Engineer: A leucine sits in a loop of our target, next to a set of strands carrying several arginines. The target is a type IV pilin Tt1218-like domain-containing protein from Chromatiaceae, and the design is a helical minibinder of 85 residues.

Target: MTGYRVTGFSMLETMVAAMVFAFGAIGATGMQILATEANHEAMYRTRAVYLATDLIERLRDNPEGLETYDSSADNLWRIVGSHSISKEPEPDCVSTSCTPQQLATHDLWAWEQVLDGKDVYREGVSATGGLPSPTGCIRYLGDGQVELAIAWFGRRSMSNAILATSCTVADRYGNQDEYRRVLYLRTYLSQ

Starting binder: GLSAEEVIDLVIERAEGMDNPNEIEALLLELAKKHPEHKRLLSEMSSILMDYGYGPGQADTAEEAVENIKAGFEEYREEFRRRNQ

This is the structural model for those sequences.
């Protein structure tokens, strides 16, 4: 008797096995996508913290210029980010002494460069990358009280009915800001 | 123009009919554009919203946030009155 060949699977068993494998592969891919997105969200939030700290240190170094950082006349915030300041202000505050107001004006531009992920000689080499579609918002409420918000583009839409802020730019984060992520903080700077 | 207290009163009155923090922030922004001399005052009221949206007092629901914001506006008005008797 020649070797009896046992066919291991029927066509139905093979089709079922393929469907189970496909479901498993889809599930594993979905979990991997979610984990990767969570890592990116955490990385951007960590960058936002460093960017916020950078600005706070500039403010601490320029207490007499605090009102100039919030020079918006008709908005709740001074808004910068995503190349809103097209040119480095004069003077550069490196080769020339700056008044507190001139330094504040230059600081806003320099901080925008770091938000946007551009190289700046304050380097920034450790803060490379910036944020996707960033918006930086500053306001000074007097008596050393400063508020800061940083917004950036997230990869997933979020329903965010609780989270109201005018720290945004039209259509940058979707029609209803559904892609916006925000870091907010309030600090008091001693005089 | 309106006095600072009249602006605070207007915000509180208009916010009574609102159920969404976004509506209240839009009101503050509208008033800041109409009354730029009150920008700092309106920014301070916006800070109350920021606490319940993103800050340490973050509410769990929009309804809770709105109630907390309205209560915060009442406290803000009382403090304003104490400072400016």
């Amino acid at each position: 008797m020649t070797g009896y060949r046992v066919t291991g699977f029927s066509m139905l068993e093979t089709m079922v096995a393929a469907m189970v494998f496909a479901f498993g592969a889809i599930g594993a891919t979905g979990m991997q996508i979610l984990a990767t997105e969570a890592n990116h969200e955490a990385m951007y939030r960590t960058r936002a913290v460093y960017l916020a700290t950078d600005l706070i240190e500039r403010l601490r170094d320029n207490p007499e210029g605090l009102e100039t950082y919030d020079s918006s006349a008709d908005n709740l915030w001074r808004i910068v980010g995503s190349h809103s300041i097209s040119k480095e202000p004069e003077p550069d505050c490196v080769s020339t002494s700056c008044t507190p107001q001139q330094l504040a004006t230059h600081d806003l531009w320099a901080w925008e460069q770091v938000l946007d992920g551009k190289d700046v000689y304050r380097e920034g080499v450790s803060a490379t990358g910036g944020l996707p579609s960033p918006t930086g918002c500053i306001r000074y409420l007097g008596d050393g009280q400063v508020e800061l918000a940083i917004a950036w583009f997230g990869r997933r839409s979020m329903s965010n009915a609780i989270l109201a802020t005018s720290c945004t730019v039209a259509d940058r984060y979707g029609n209803q800001d559904e892609y916006r992520r925000v870091l907010y903080l309030r600090t008091y700077l001693s005089q | 123009g309106l006095s600072a207290e009249e602006v605070i009163d207007l915000v509180i009155e208009r916010a009574e009919g609102m159920d969404n923090p976004n509506e209240i922030e839009a009101l503050l922004l509208e008033l800041a554009k109409k009354h730029p001399e009150h920008k700092r005052l309106l920014s301070e009221m916006s800070s109350i919203l920021m606490d319940y949206g993103y800050g340490p007092g973050q509410a769990d629901t929009a309804e809770e946030a709105v109630e907390n914001i309205k209560a915060g506006f009442e406290e803000y008005r009382e403090e304003f009155r104490r400072r400016n008797q």

Analyst: That leucine is the target's L76. Binder helix 2 lies against it, while helix 3 runs across the strands. The structures and effects on binding here are a prediction model's plausible guesses, not measurements.

Engineer: What does the binder mutation K33E do?

Analyst: It ranks far worse than the starting design. K33, in helix 2, rests against the target's D74, and with glutamate there the binder has no reliable placement. Repulsion between the acids is a likely reason. The starting design remains the parent.

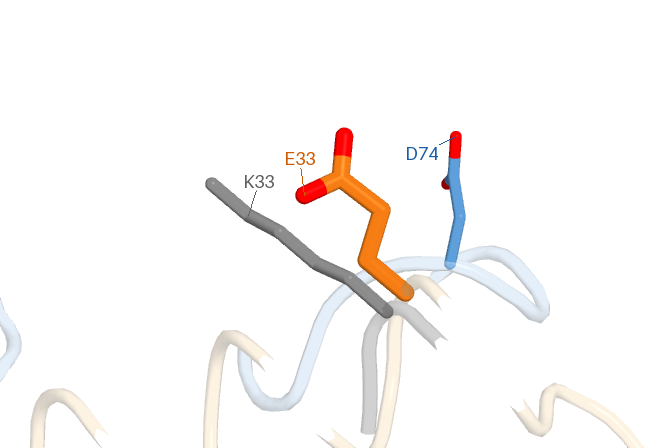
K33E beside target D74, with the old side chain gray, the new one orange and target residues blue. Here and below, any dashes link polar atoms that lie close in one sampled model; the text goes by what most predictions agree on, which may be fewer bonds.

Engineer: And N22D+E44Q+A62V?

Analyst: This variant ranks better and becomes the parent. In helix 3, E44 only grazes the target's L141, whereas Q44 lies against it and hydrogen-bonds to its backbone, perhaps because an amide can donate a hydrogen bond. Binder position 22 still brushes the target's L163 and A164, and position 62 loses a faint contact with target I162. Binder R40 gains contact with target Y140, while binder E25 leaves target T165. Q44 offers the clearest explanation, but no mutation is tested alone.

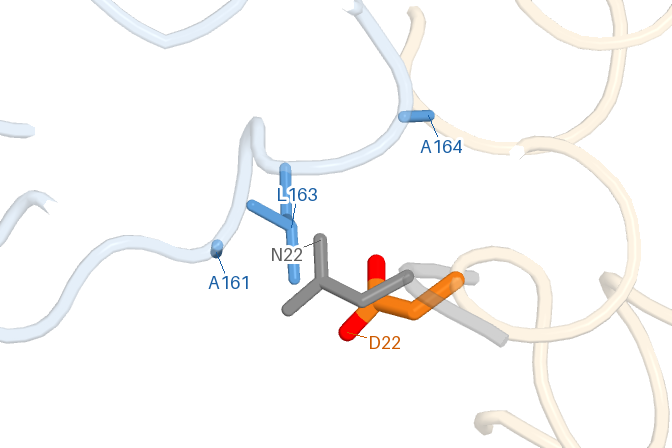
N22D with target A161, L163 and A164.

Engineer: How does Q58F fare on that parent?

Analyst: It ranks worse, so Q58 stays. This loop glutamine has no lasting target contact. The phenylalanine reaches the target's R5, but binder K39 loses its hydrogen bond to the backbone of target S72. The new contact may come at the expense of fit elsewhere.

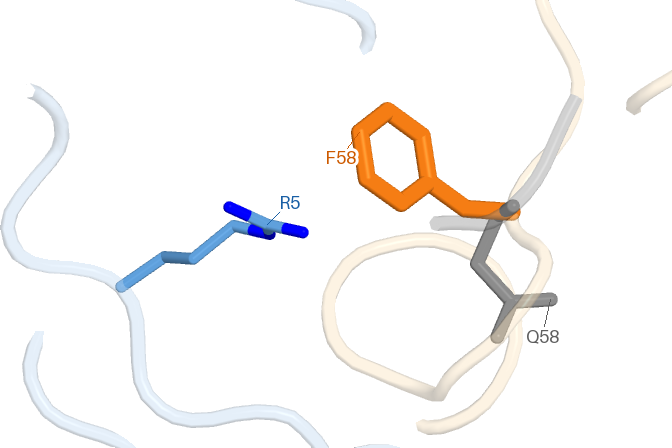
Q58F near target R5, with the old binder overlaid on the new pose.

Engineer: What about L29I+L42Q?

Analyst: The pair ranks far worse. In the parent, binder L29 sits against the target's N75 and L76, and binder L42 just reaches L76. The variant finds no convincing pose. Altered branching at 29 or added polarity at 42 could disturb the hydrophobic surface that receives L76.

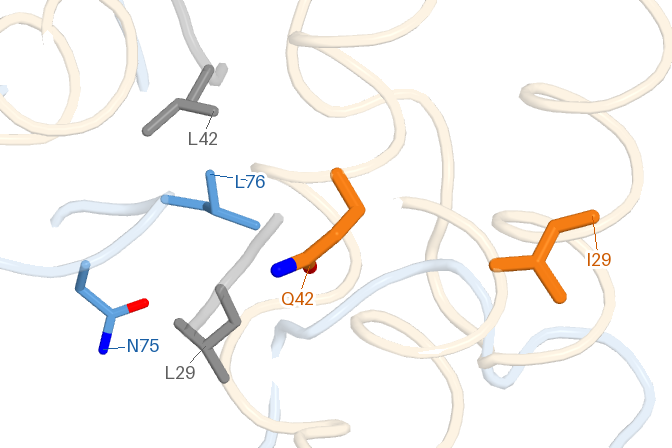
L29I+L42Q overlaid on the parent's pose, with target N75 and L76.

Engineer: How does A32L+Q44H compare?

Analyst: It ranks far worse, and the binder docks differently. Binder A32 contacts the target's L76, but L32 has no stable partner. Binder H44 meets target F153, giving up the glutamine's packing and hydrogen bond at L141. Either crowding at 32 or the loss of the amide could be responsible.

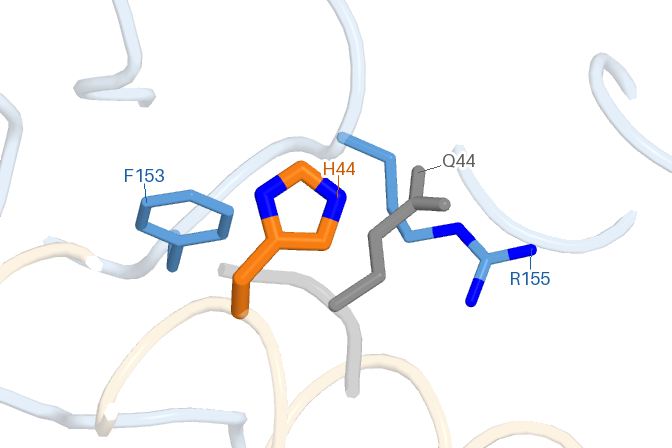
Q44H with target F153 and R155, the old binder overlaid on the new pose.

Engineer: What happens with K33R+K39Q+G55A?

Analyst: That combination ranks far worse, with no dependable pose. In the parent, helix 3's K39 forms a salt bridge with the target's D70, hydrogen-bonds to the backbone of S72 and leans on A73. Glutamine cannot supply that charge. Binder K33 only skims target D74 in this parent, and G55 has no regular contact, so K39Q is the leading suspect, though unproven.

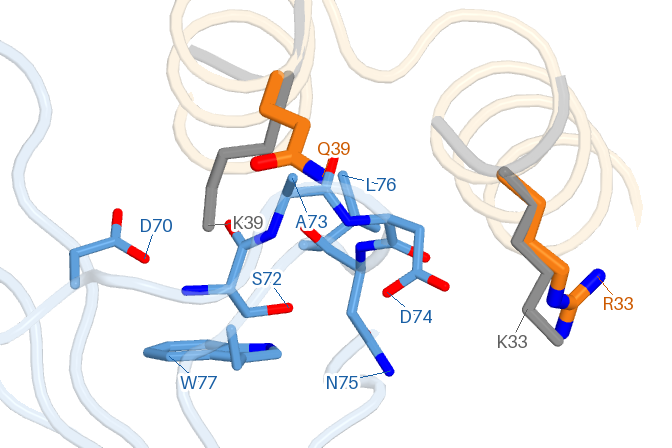
K39Q and K33R overlaid on the parent's pose, with target D70 and S72 through W77.

Engineer: And L29K+S46N?

Analyst: It ranks far worse than the parent. Binder K29 loses the leucine's contacts with target N75 and L76. Binder S46 hydrogen-bonds to the target's R139, while N46 merely brushes P132 and S133. The pose shifts, and binder K39, S43 and S47 lose hydrogen bonds too. A charge beside the target's leucine and a larger residue at 46 are both plausible causes.

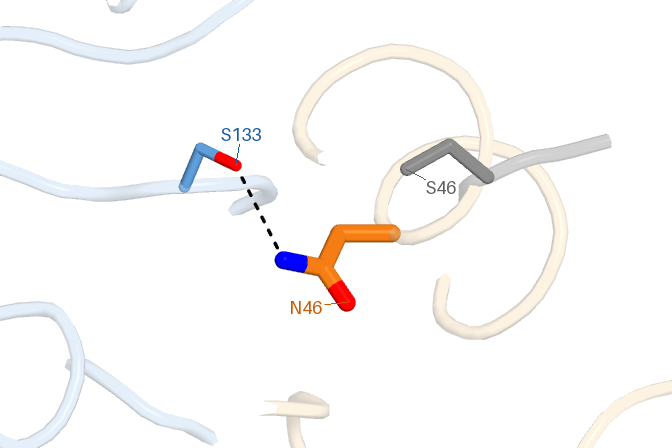
S46N near target S133, with the old binder overlaid on the new pose.

Engineer: What does S46W do by itself?

Analyst: It ranks far worse. The hydroxyl that bonds to the target's R139 is gone, and the binder cannot be placed with confidence. This part of helix 3 probably lies too close to the target to fit an indole ring. A preference for a small side chain would also fit the asparagine variant.

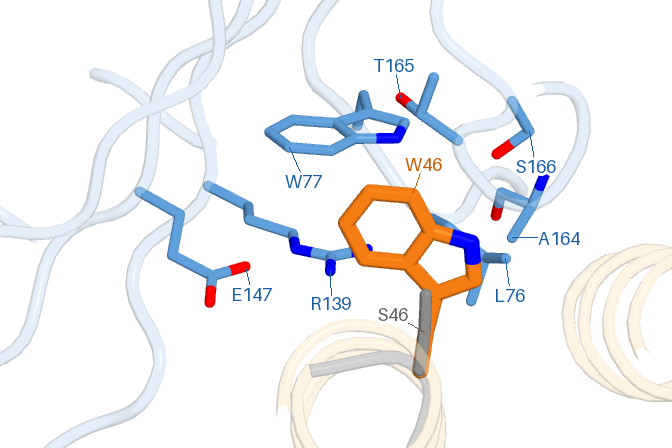
S46W overlaid on the parent's pose, among target residues including L76, W77, R139 and E147.

Engineer: How about E25R+L29A?

Analyst: This variant ranks far worse. Binder E25 hydrogen-bonds to the target's S166, whereas R25 touches it without that bond. Binder A29 loses target N75 and scarcely reaches L76. As the pose shifts, binder S43 loses its bond to the L76 backbone, and binder Q44 stops packing against target L141. Both mutations remove helix 2 contacts, so either may contribute.

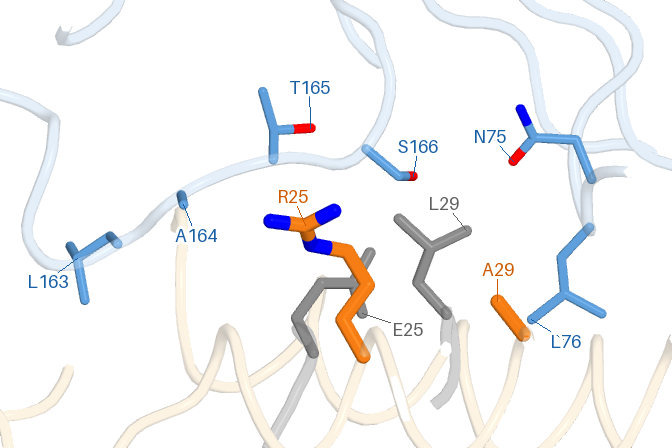
E25R+L29A with target N75, L76 and L163 through S166.

Engineer: What comes of L29P+Y54F+Q58N?

Analyst: It ranks far worse, and no trustworthy pose emerges. In the parent, binder L29 covers target N75 and L76, binder Y54 lies on target I162 and A164, and binder Q58 has no settled partner. Proline could distort helix 2, and phenylalanine lacks the tyrosine's hydroxyl, but their effects cannot be separated here.

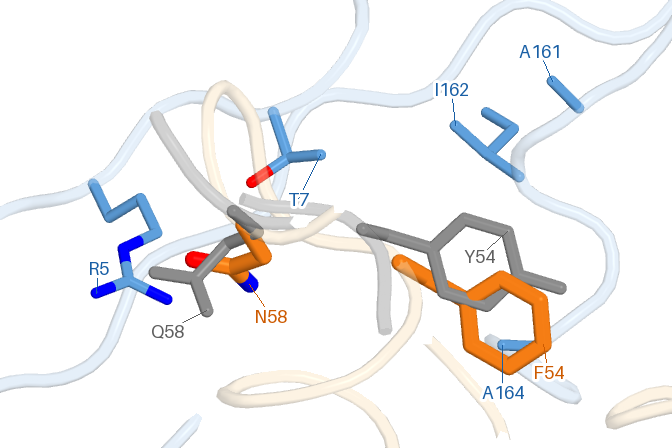
Y54F and Q58N overlaid on the parent's pose, with target R5, T7, A161, I162 and A164.

Engineer: And P36E+L42E+D51F?

Analyst: Together they rank far worse, leaving the placement uncertain. The parent's P36 rests on target A73, its L42 grazes target L76, and its D51 forms a salt bridge with target R186. The variant removes a rigid loop residue, puts a charge near the target's leucine and replaces the bridging acid with a bulky ring. Any of these might matter.

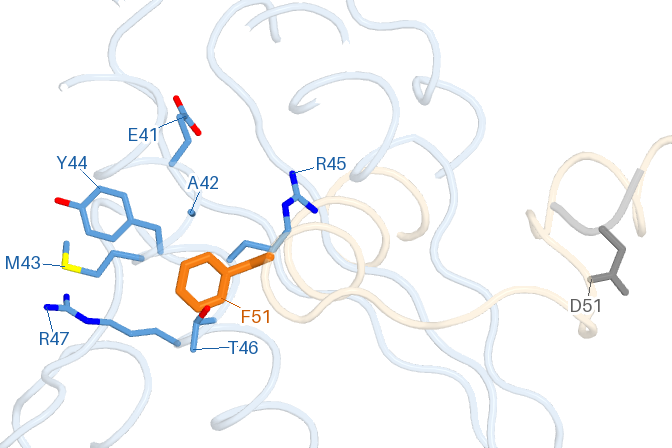
D51F overlaid on the parent's pose, with target E41 through R47.

Engineer: What about Y54L alone?

Analyst: It ranks far worse. The binder's tyrosine lies against target I162 and A164, and leucine yields no credible pose. Being hydrophobic seems insufficient at this end of helix 3. The ring, the hydroxyl or both may be needed, and the earlier phenylalanine variant carries too many mutations to tell us which.

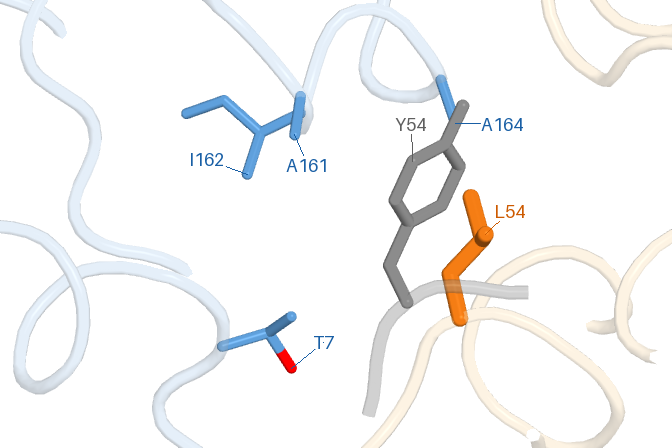
Y54L overlaid on the parent's pose, with target T7, A161, I162 and A164.

Engineer: How does D51Q+G53V do?

Analyst: It ranks better, and both mutations carry forward. Binder G53 has no persistent contact, but V53 settles against the target's I162 and A164, and binder V62 now meets I162 as well. Binder Q51 trades the salt bridge with target R186 for light contact with Y184 and R186, and the backbone of binder S47 loses its bond to R186. The added hydrophobic packing may outweigh those losses, and replacing glycine may steady the helix, though neither mutation is isolated.

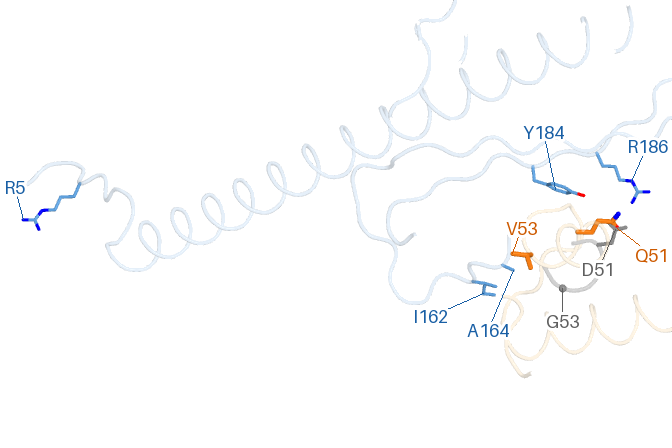
D51Q+G53V with target R5, I162, A164, Y184 and R186.

Engineer: What does A32V do on that parent?

Analyst: This one ranks better and is the new parent. The binder's alanine reaches only the target's L76, while valine also contacts D74 and N75. Its extra methyl groups appear to fill space against the loop. Because the mutation comes alone, the gain belongs to it.

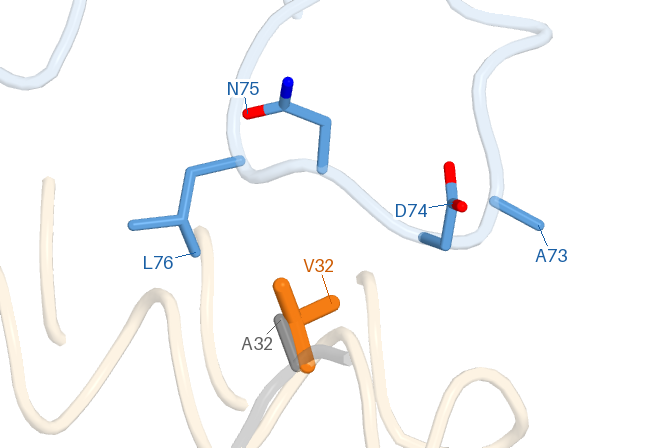
A32V with target A73, D74, N75 and L76.

Engineer: And L28R+V32L+K39S?

Analyst: That variant ranks far worse and adopts a different pose. Binder L28 and V32 both contact target L76, but R28 and L32 have no stable partners. Binder S39 hydrogen-bonds to the target's D61, replacing the lysine's salt bridge to D70 and its backbone bonds to S72 and N75. Leucine at 32 again accompanies a changed pose, so it may be too large, although it never appears alone.

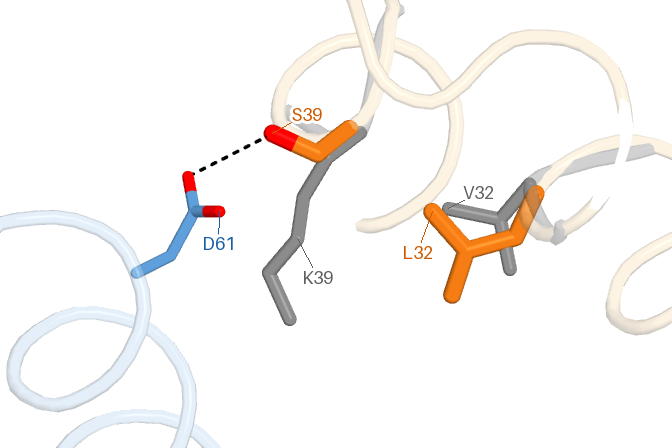
K39S and V32L with target D61, the old binder overlaid on the new pose.

Engineer: Which design is best overall?

Analyst: The one carrying N22D+A32V+E44Q+D51Q+G53V+A62V. It ranks far better than the start, and its interface is predicted with confidence.

Final binder: GLSAEEVIDLVIERAEGMDNPDEIEALLLELVKKHPEHKRLLSQMSSILMQYVYGPGQADTVEEAVENIKAGFEEYREEFRRRNQ

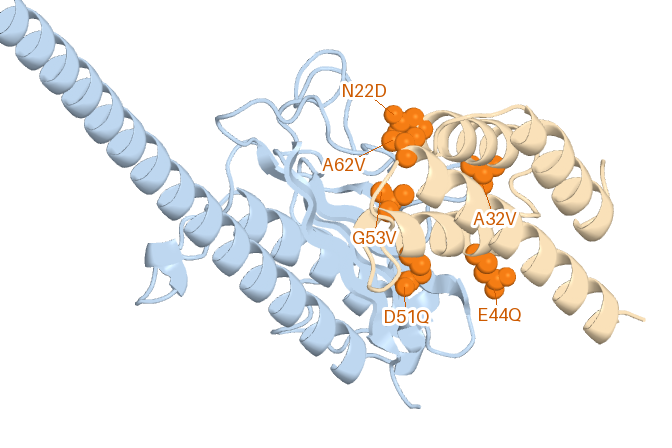
The final complex, with the target pale blue, the binder pale orange and side chains that differ from the start as orange spheres.

Engineer: So what does this target want from a binder?

Analyst: The predictions favor a fitted hydrophobic surface around the target's L76, made of binder L28, L29 and V32. Another patch sets binder V53 and V62 against target I162, with binder M50 and Y54 on target T165 and Y184. Tyrosine is favored over leucine at 54.

Among polar contacts, they favor positive side chains at binder 39 and 40, facing target D70 and E67. Small serines at binder 43, 46 and 47 bond to the target's L76 backbone, R139, and E147 and R186, respectively. Binder E25 bonds to target S166, and binder Q44 to the backbone of target L141. The salt bridge from binder 51 appears dispensable, at least alongside V53, and Q51 ends up bonding to target Y184.

Single mutations argue against glutamate at binder 33, tryptophan at 46 and phenylalanine at 58. Less certainly, the combined variants argue against replacing binder L29 or K39, placing leucine at 32, or bringing charge into the surface that receives the target's L76.